Antibody Fv design against signal recognition particle 19 kDa protein

The target is the signal recognition particle 19 kDa protein from Candidatus Bathyarchaeota archaeon.

Target sequence: MGLKRPNRQIIWPSNIDSTKTRLQGRKIPLPRAIRQPSLKEVVEAARALELDPQPTEKAAKPGTTWDKTGYIEIKKTGSKIQTLKGIAGEVAKIRQRQIPPPPIQAKKR

Starting Fv, with heavy (HC) and light (LC) chains each numbered sequentially: VH: EVQLQQSGAELVRPGASVKLSCTASGFTLTYDVVHWVKQRPEQGLEWIGRIYPNDGDTRYAPKFQDKATITADTSSNTAYLQLSSLTSEDTAVYYCTRTQFNIFRLTNYWGQGTTLTVSS VL: DIQMTQTTSSLSASLGDRVTISCRASQDIRYFLNWYQQKPDGTVKLLIYYTSDLASGVPSRFSGSGSGTDYSLTISNLEQEDIATYFCQQTYDTYRTFGGGTKVEIK

Backbone model:
Amino acid sequence: MGLKRPNRQIIWPSNIDSTKTRLQGRKIPLPRAIRQPSLKEVVEAARALELDPQPTEKAAKPGTTWDKTGYIEIKKTGSKIQTLKGIAGEVAKIRQRQIPPPPIQAKKR
Amino acid sequence: EVQLQQSGAELVRPGASVKLSCTASGFTLTYDVVHWVKQRPEQGLEWIGRIYPNDGDTRYAPKFQDKATITADTSSNTAYLQLSSLTSEDTAVYYCTRTQFNIFRLTNYWGQGTTLTVSS
Amino acid sequence: DIQMTQTTSSLSASLGDRVTISCRASQDIRYFLNWYQQKPDGTVKLLIYYTSDLASGVPSRFSGSGSGTDYSLTISNLEQEDIATYFCQQTYDTYRTFGGGTKVEIK
């Protein structure tokens, strides 16, 4: 049973995905977006930024029910767009270090 | 200009309680993570705990679970550390520190520290 | 809890030197390692988070590296303002712990 999370916001990998249109869910400019980010990469990036991520695997965004990427719930930050840009930037740094993303923890922390 | 201003030095007797404050200026505390850290010269830095001020979510290091209470008041832009049943082991400098995400890098600020002296 | 060890408590170096400070964790912390600088006046700032990410406003002469249990901070070109004590901190566990610190002095 889920609890209400008034201090949390949902982040989908499509929100930062350079292969998605804005209609498909991308919310940041293409130069800042990441090609096909995985849920694992998004979780790791959010954890590095102290956003307390809680992932839900295999969920689909409304309007793209065939694309079961999962999502994360993070602490609210006052600016979702700036947070998405930060997560995308951190995913880019993770890829540059060639550090494998940690296993996704599906349970609440 | 962003600053964390901590309350002034405290001299207290053993057994008493004290409440230290950490006030932000330049923007709101609401969406930050606030941590408290204890520093003694021979013991180094010890993490006490942290709070997310917007929902009051707290975590403590085990040794401080029964010693410290961290709270925040977003309307006054202030985080607090309350220490109870004071002993000489509580004599230290206490820092508050905030993590803020205002670009795609972490920004972190520390207060100036508050000296607490516990003596009879 | 996870113990963090900085075996060098103090070092002396000349201006312009490359300085490396080591930090070891008692278990694998999977890159969740920060570095902090404390100036002699008590001022503290974050330099590096997540092993190698520079915090906002930190000069590029600071860099971090490592994996598993072994991590390091490098100052590529020591400057006068780098006189400070440097602490590592693991952020892998909710209960954060710090290393004992390494004091850097100019000789």
């Amino acid at each position: 049973m889920g609890l209400k999370r008034p201090n949390r916001q949902i982040i989908w990998p499509s929100n930062i995905d350079s292969t998605k249109t804005r209609l498909q869910g991308r919310k940041i400019p293409l130069p800042r977006a990441i090609r096909q980010p995985s849920l694992k990469e998004v979780v790791e990036a959010a954890r590095a930024l102290e956003l307390d991520p809680q992932p839900t695997e295999k969920a689909a965004k409304p309007g793209t029910t065939w694309d079961k990427t999962g999502y994360i719930e993070i602490k609210k930050t006052g600016s979702k767009i700036q947070t998405l840009k930060g997560i995308a930037g951190e995913v880019a740094k993770i890829r540059q270090r060639q550090i494998p993303p940690p296993p996704i923890q599906a349970k609440k922390r | 200009e962003v600053q964390l201003q901590q309350s002034g030095a405290e001299l207290v007797r053993p057994g008493a309680s004290v409440k230290l404050s950490c006030t932000a200026s330049g923007f709101t505390l609401t969406y930050d993570v606030v941590h408290w850290v204890k520093q003694r010269p021979e013991q180094g830095l010890e993490w006490i705990g942290r709070i997310y001020p917007n929902d009051g979510d707290t975590r403590y290091a085990p040794k401080f679970q029964d010693k410290a209470t961290i709270t925040a008041d977003t309307s006054s832009n202030t985080a607090y550390l309350q220490l109870s049943s004071l002993t000489s082991e509580d004599t230290a400098v206490y820092y508050c520190t905030r993590t803020q995400f205002n670009i795609f890098r972490l920004t972190n600020y520390w207060g100036q520290g508050t000296t607490l002296t516990v003596s009879s | 809890d996870i113990q963090m060890t900085q075996t060098t408590s103090s070092l002396s170096a000349s201006l312009g030197d490359r300085v490396t400070i080591s930090c070891r964790a008692s278990q694998d912390i999977r890159y969740f390692l920060n570095w902090y600088q404390q100036k002699p006046d008590g001022t503290v700032k974050l330099l590096i988070y997540y092993t190698s990410d520079l915090a906002s406003g930190v000069p590029s002469r600071f860099s971090g590296s490592g994996s598993g249990t072994d991590y390091s901070l490098t100052i590529s070109n020591l400057e006068q303002e780098d006189i400070a004590t440097y602490f590592c901190q693991q952020t892998y566990d909710t209960y954060r712990t710090f290393g004992g610190g390494t004091k850097v002095e100019i000789k």

All structures and binding effects here come from computation, not from measurement.

Step 1. HC F101L gives a large predicted gain over the starting design. In CDR-H3, Phe101 lies against target Leu49, Gln82, Thr83 and Gly86, whereas Leu101 sits against target Glu50 and Leu51. HC Val33 also reaches target Glu50, and HC Asn102 meets target Thr77. The smaller hydrophobic side chain may let the loop settle more closely around Glu50. The swap is carried forward, and this design becomes the baseline.

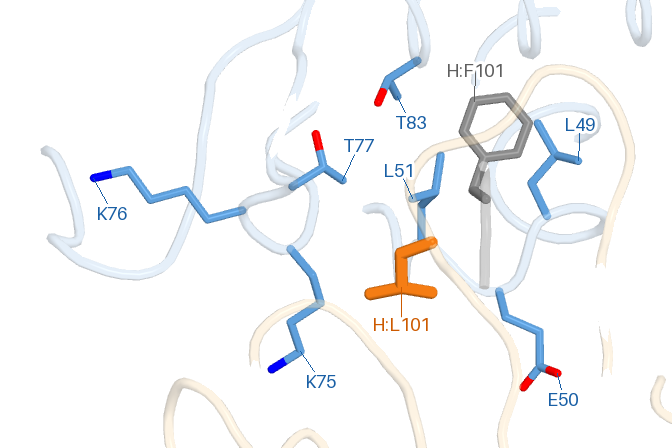
HC F101L near target Leu49, Glu50, Leu51 and Thr83, with the old side chain gray, the new one orange and target residues blue. These views use one predicted model apiece and draw its polar contacts as dashes; a bond that most other predictions lack is treated as absent in the text.

Step 2. HC D57E is predicted to be damaging. At this CDR-H2 position, either acid forms a salt bridge with target Lys75 while lying near the like charge of target Asp52. The only lost contact is a repulsive one, between LC Arg30 and target Lys40, so the contacts do not explain the result. HC Asp57 stays.

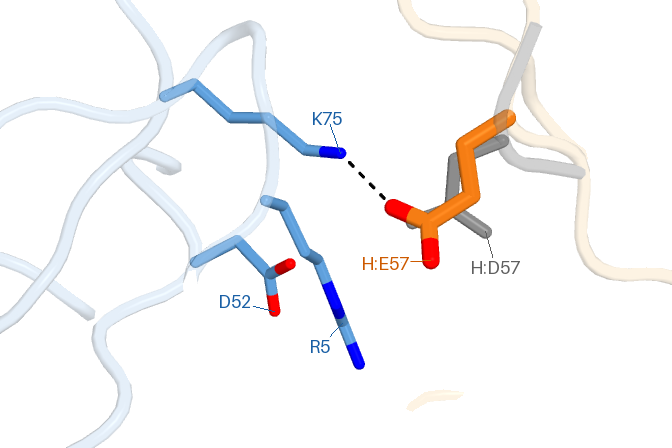
HC D57E beside target Arg5, Asp52 and Lys75.

Step 3. HC Y52F with HC N102R is far inferior to the baseline by the score. In CDR-H2, Phe52 still rests on target Asp52 and Lys75, but lacks the hydroxyl that hydrogen-bonds to the backbone of target Glu50. In CDR-H3, Arg102 gives up the asparagine's contacts with target Thr77, Gly78 and Ser79. HC Leu101 also leaves Glu50. The missing hydrogen bond is a plausible cause, though neither swap is tested alone.

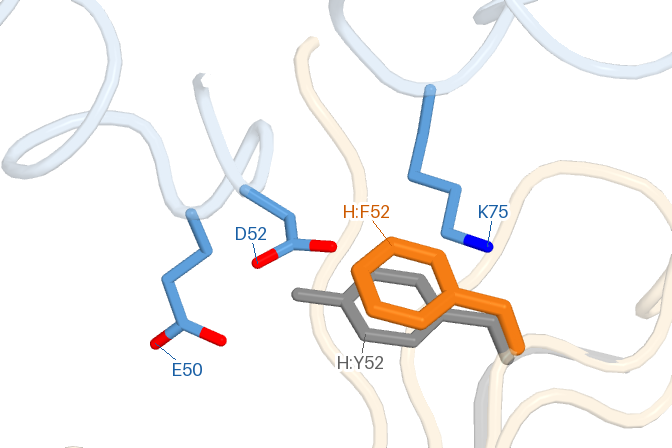
HC Y52F with target Glu50, Asp52 and Lys75.

Step 4. For HC Y52L, HC F104Y and LC Y92V together, the predicted effect is strongly negative. HC Leu52 loses the bond to the target Glu50 backbone, and Val92 in CDR-L3 loses a backbone hydrogen bond to target Arg47. The salt bridges from HC Asp55 and Asp57 to target Lys75 also disappear. Tyr104 in CDR-H3 adds a hydrogen bond to target Arg32 and broader packing, apparently too little to compensate.

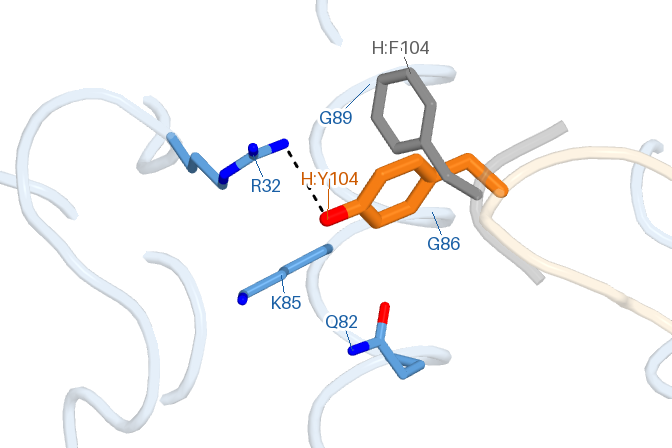
HC F104Y among target Arg32, Lys85 and Gly86.

Step 5. Combining HC D55Y and LC Y92D brings a large predicted loss. In the baseline, HC Asp55 touches target Asn7 and pairs with target Lys75, while the LC Tyr92 backbone bonds to target Arg47. The variant cannot be placed reliably on the target, so its contacts are unknown. Removing an acid beside Lys75 may contribute.

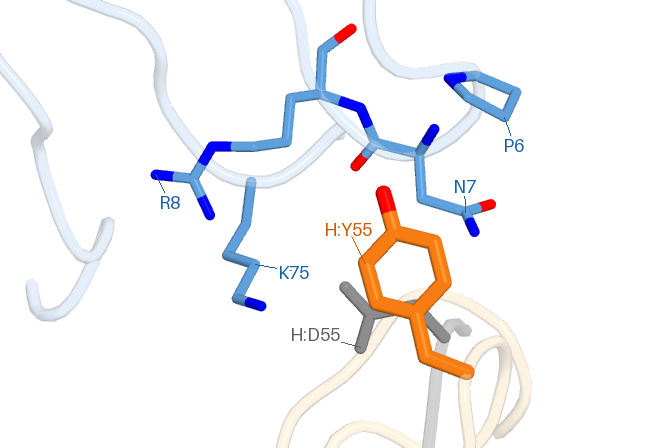
HC D55Y, laid onto the earlier design's pose, near target Asn7, Arg8 and Lys75.

Step 6. LC R30Y, Y50F and S52A are predicted to be tolerated, leaving the design about level with the baseline. Replacing Arg30 in CDR-L1 removes a salt bridge to target Glu44, but also a positive charge near target Lys40 and Arg47. In CDR-L2, Phe50 keeps the packing on target Ala48, Ile94 and Arg97 without the hydrogen bond to Glu44, and Ala52 loses the serine's bond to Arg97. Reduced repulsion may offset the lost bonds. The swaps are not kept.

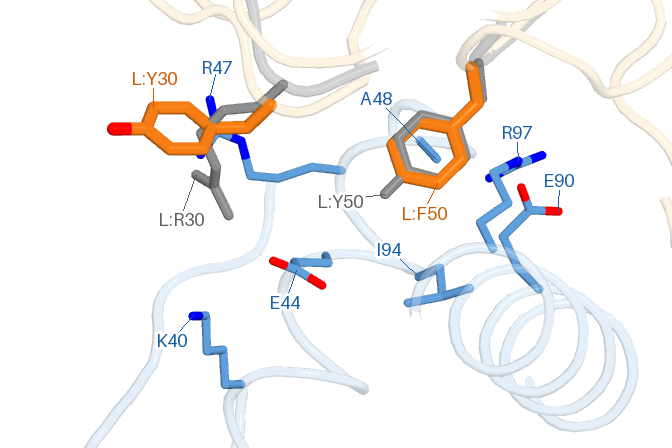
LC Y50F and R30Y with target Lys40, Glu44, Arg47 and Arg97.

Step 7. HC Y31Q plus HC D55E is predicted to be severely damaging. Tyr31 in CDR-H1 normally covers target Lys76, Thr77 and Gly78, and HC Asp55 pairs with target Lys75. No dependable arrangement of the complex emerges for the variant. Because glutamate preserves the charge, the trouble may lie in its extra length, the missing aromatic ring, or both.

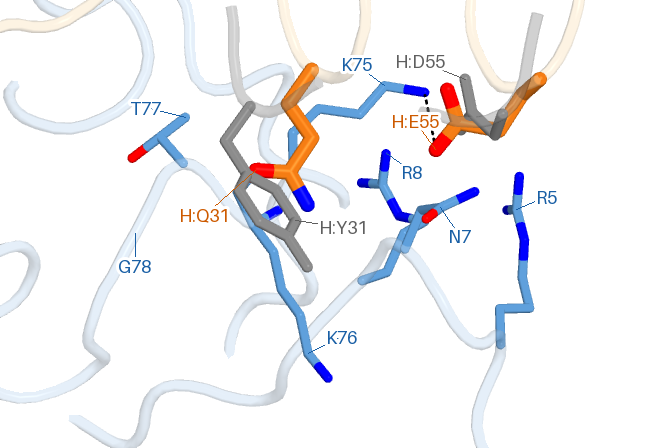
HC Y31Q and D55E near target Asn7 and Lys75 through Gly78.

Step 8. A large predicted loss follows HC Y31D with HC N102S. HC Asp31 keeps contact with target Thr77 and bonds to the Gly78 backbone, but covers less of that loop than tyrosine does. HC Ser102 makes no lasting contact, and HC Phe104 leaves target Lys85. A new hydrogen bond may be a poor exchange for the ring's broad surface, although the two swaps cannot be separated.

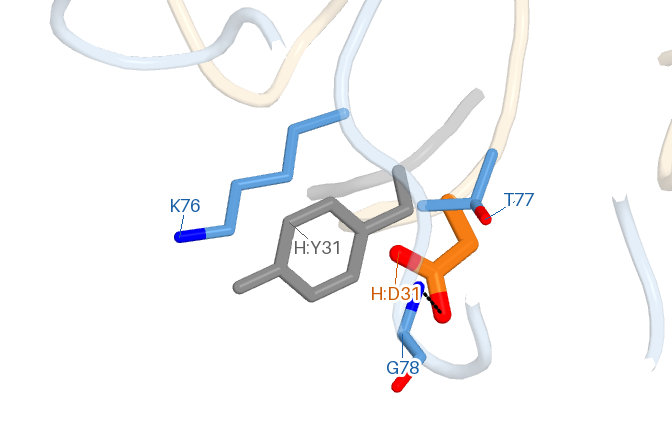
HC Y31D against target Lys76, Thr77 and Gly78.

Step 9. HC Y31P and Y52G together have a strongly negative predicted effect. HC Pro31 only grazes target Lys75 and Lys76, and HC Gly52 has no side chain to replace the tyrosine's packing or hydrogen bond. The binder shifts, and HC Val33 and His35 lose target Glu50. New salt bridges, from HC Asp32 to target Lys75 and HC Arg50 to target Asp52, seem unable to make up for the two rings.

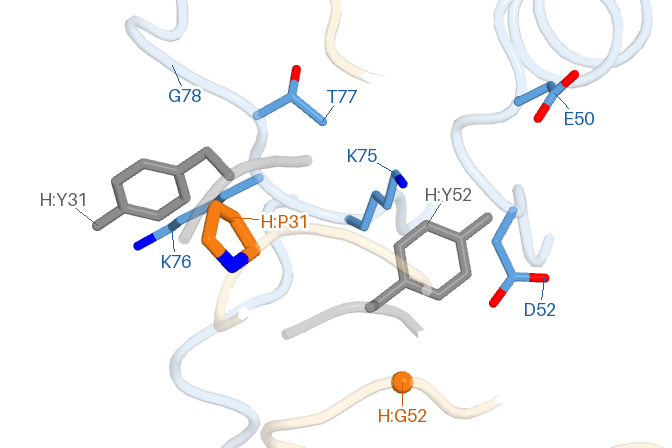
HC Y31P and Y52G with target Glu50, Asp52 and Lys75 through Gly78.

Step 10. With HC Y31T, HC L106V and LC R30H, the design is far inferior by the score. Of the target loop that tyrosine covers, HC Thr31 reaches only Thr77. Val106 in CDR-H3 scarcely meets target Leu49, on which leucine rests, and LC His30 loses the salt bridge to target Glu44. Reduced coverage at HC position 31 is again a suspect, but shares the blame with the other swaps until isolated.

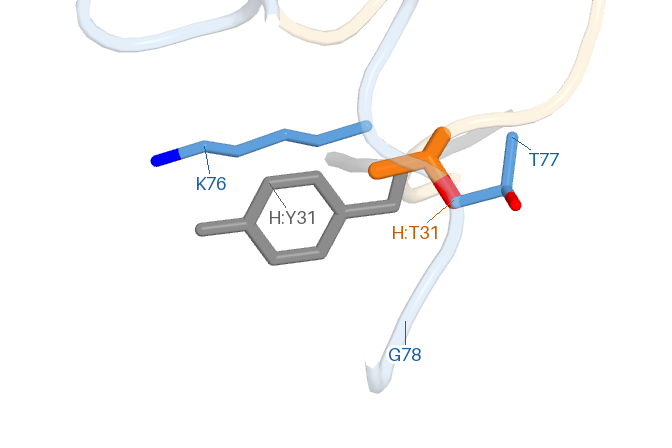
HC Y31T beside target Lys76, Thr77 and Gly78.

Step 11. LC Y50Q with LC S52D is predicted to be advantageous. LC Gln50 retains contact with target Ala48 and the backbone hydrogen bond to target Arg97, while giving up the tyrosine's bond to target Glu44 and its packing on Ile94 and Arg97. LC Asp52 replaces the serine's hydrogen bond to Arg97 with a salt bridge, as LC Asp53 loses its own. A better-placed acid could explain the gain, though neither swap is isolated. Both enter the baseline.

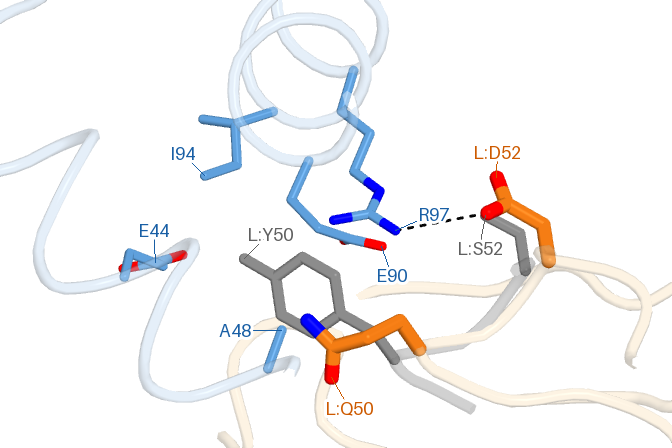
LC Y50Q and S52D with target Glu44, Ala48, Ile94 and Arg97.

Step 12. HC Y52Q alone produces a large predicted loss against the new baseline. Glutamine hydrogen-bonds to target Asp52, in place of the tyrosine's bond to the target Glu50 backbone and its packing on target Lys75. The binder moves, HC Val33 and His35 lose Glu50, and HC Asp55 loses its salt bridge. This suggests that the rigid ring and its hydroxyl hold neighboring contacts in register.

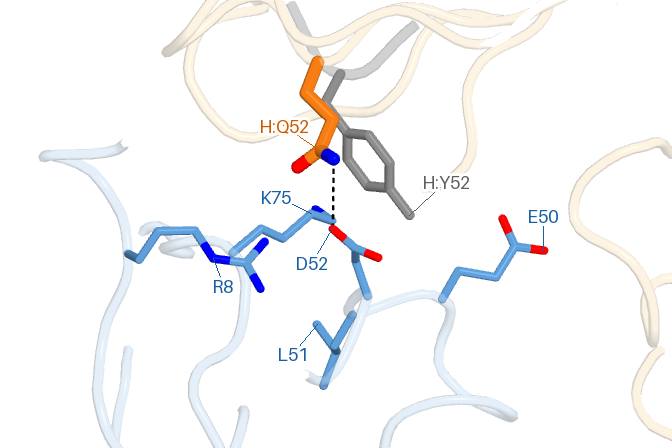
HC Y52Q near target Glu50, Asp52 and Lys75.

Step 13. The pair HC N54S and D55W is predicted to be highly damaging. In CDR-H2, Ser54 loses the hydrogen bond to target Asn7. Trp55 spreads over target Pro6, Asn7 and Arg8 but cannot form a salt bridge with Lys75. HC Val33 and His35 again lose target Glu50, so the added bulk appears a poor substitute for these polar contacts.

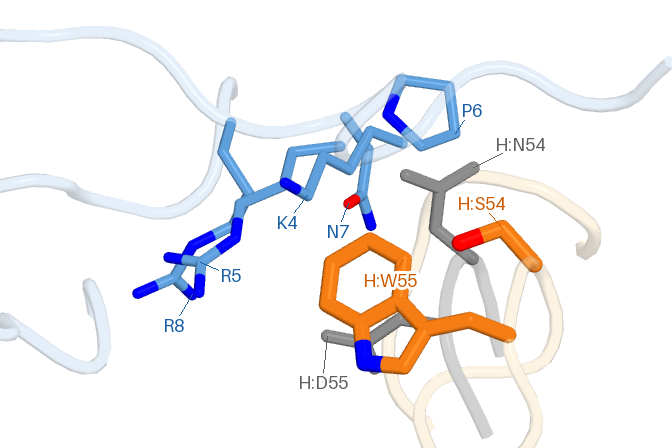
HC D55W and N54S near target Pro6, Asn7 and Arg8, with the old binder laid onto the new pose.

Step 14. HC N102L with the reversion LC Q50Y has a negative predicted effect. HC Leu102 loses the asparagine's packing on target Thr77 and the hydrogen bond to its backbone. LC Tyr50 regains packing on target Ile94 and Arg97, but not its earlier bond to Glu44. The binder also shifts, and HC Thr99 stops bonding to target Glu50. Either swap could be responsible, and LC Gln50 stays.

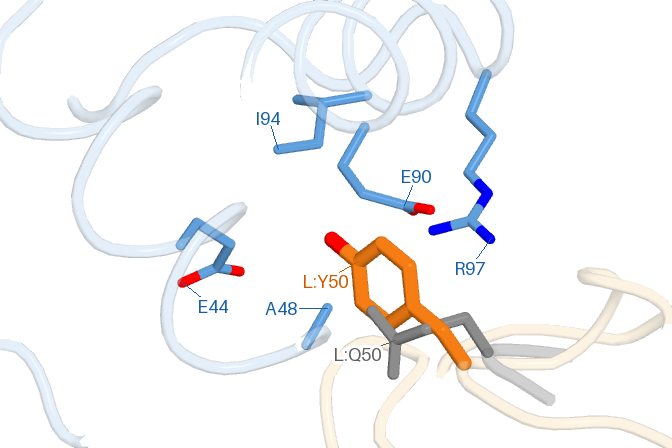
LC Q50Y among target Glu44, Ala48, Ile94 and Arg97.

Step 15. HC D55Q with HC N102L is inferior to the baseline by the score. Neutral HC Gln55 bonds to target Arg8 instead of pairing with target Lys75, and HC Asp57 loses its bridge to that lysine too. HC Leu102 again finds no stable partner. Leaving Lys75 without either salt bridge plausibly contributes to the loss.

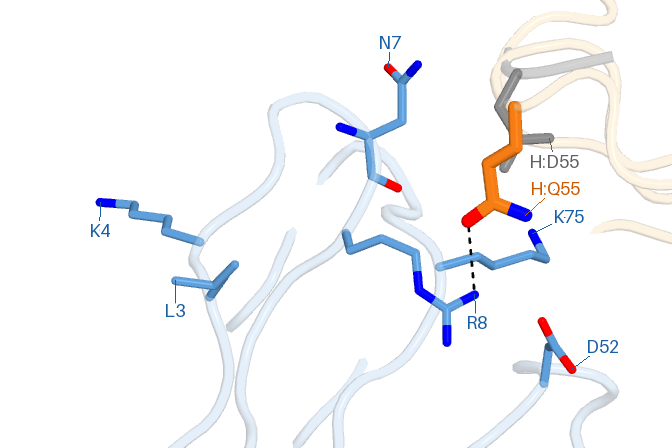
HC D55Q with target Asn7, Arg8 and Lys75.

Step 16. Swapping in HC H35Y, LC F32Y and LC R96L gives a large predicted loss. In the baseline, His35 in CDR-H1 hydrogen-bonds to target Glu50, and Arg96 in CDR-L3 balances its charge. Phe32 in CDR-L1 rests on target Glu44, Arg47 and Ala48. The variant's placement is too uncertain to read contacts from, but replacing two polar partners of Glu50 is a likely liability.

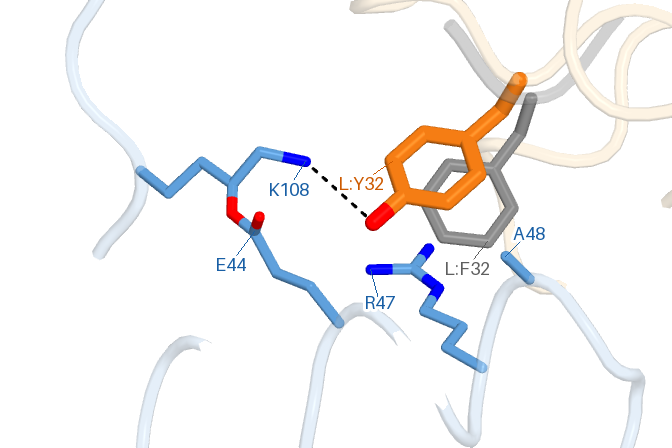
LC F32Y beside target Glu44, Arg47 and Ala48.

Step 17. HC T99H is predicted to be tolerated, with essentially no change. Histidine at this CDR-H3 position keeps the threonine's packing against target Glu50 but not its hydrogen bond. That particular bond therefore seems dispensable, perhaps because the glutamate has other partners. The baseline is unchanged.

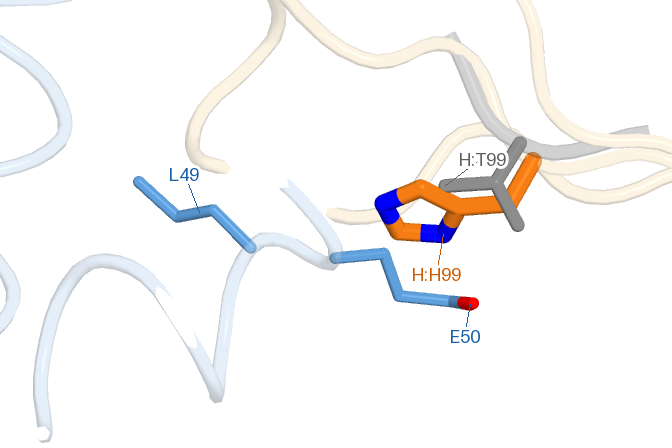
HC T99H next to target Leu49 and Glu50.

Step 18. HC T99V, N102G and L106Y together are superior to the baseline by the score. HC Val99 lies against target Glu50 without bonding to it, while HC Tyr106 supplies a hydrogen bond to Glu50 where leucine only brushes target Ala48. HC Gly102 gives up the bond to target Thr77. LC Tyr49, in the framework, gains hydrogen bonds to target Glu90 and the Ala48 backbone. The new bonds, perhaps helped by glycine's flexibility, may outweigh those lost, but no single swap can be credited. All three are kept.

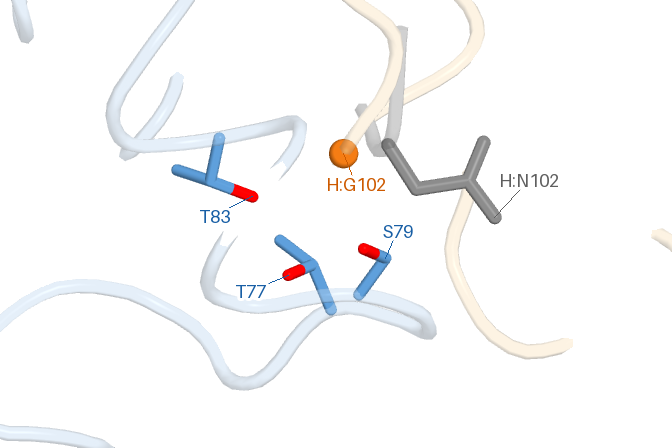
HC N102G near target Thr77, Ser79 and Thr83.

The best design is that of step 18, carrying HC T99V, F101L, N102G and L106Y with LC Y50Q and S52D. It is far superior to the start by the score, and its interface is predicted with confidence.

Final sequence: VH: EVQLQQSGAELVRPGASVKLSCTASGFTLTYDVVHWVKQRPEQGLEWIGRIYPNDGDTRYAPKFQDKATITADTSSNTAYLQLSSLTSEDTAVYYCTRVQLGIFRYTNYWGQGTTLTVSS VL: DIQMTQTTSSLSASLGDRVTISCRASQDIRYFLNWYQQKPDGTVKLLIYQTDDLASGVPSRFSGSGSGTDYSLTISNLEQEDIATYFCQQTYDTYRTFGGGTKVEIK

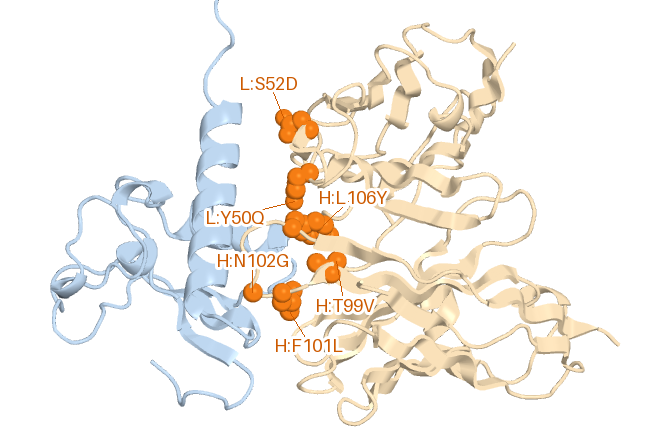
The whole final complex, with the target pale blue, the binder pale orange and side chains that differ from the start as orange spheres.

The predictions favor a binder that surrounds target Glu50. HC His35 and Tyr106 offer it hydrogen bonds, LC Arg96 supplies the opposite charge, and aliphatic HC Val33, Val99 and Leu101 enclose it. Leucine in place of phenylalanine at HC 101 is the only gain traced to a single swap. HC 52 favors tyrosine, which both bonds to the Glu50 backbone and rests on target Lys75.

Around that center, the predictions favor aspartates at HC 55 and 57 for target Lys75, and tyrosine at HC 31 across target Lys76 to Gly78. LC Gln50 and Asp52 are favored as a pair facing target Arg97. HC 102 can do without its target contacts, at least as glycine alongside HC Val99 and Tyr106, and LC 30 appears to allow some variation.

The predictions argue against replacing HC Tyr31 or Tyr52, lengthening or neutralizing the CDR-H2 acids, and removing HC His35 and LC Arg96 together, though much of this evidence comes from combined swaps. New contacts at the edge of the site do not rescue predicted binding when those around target Glu50 and Lys75 are disrupted.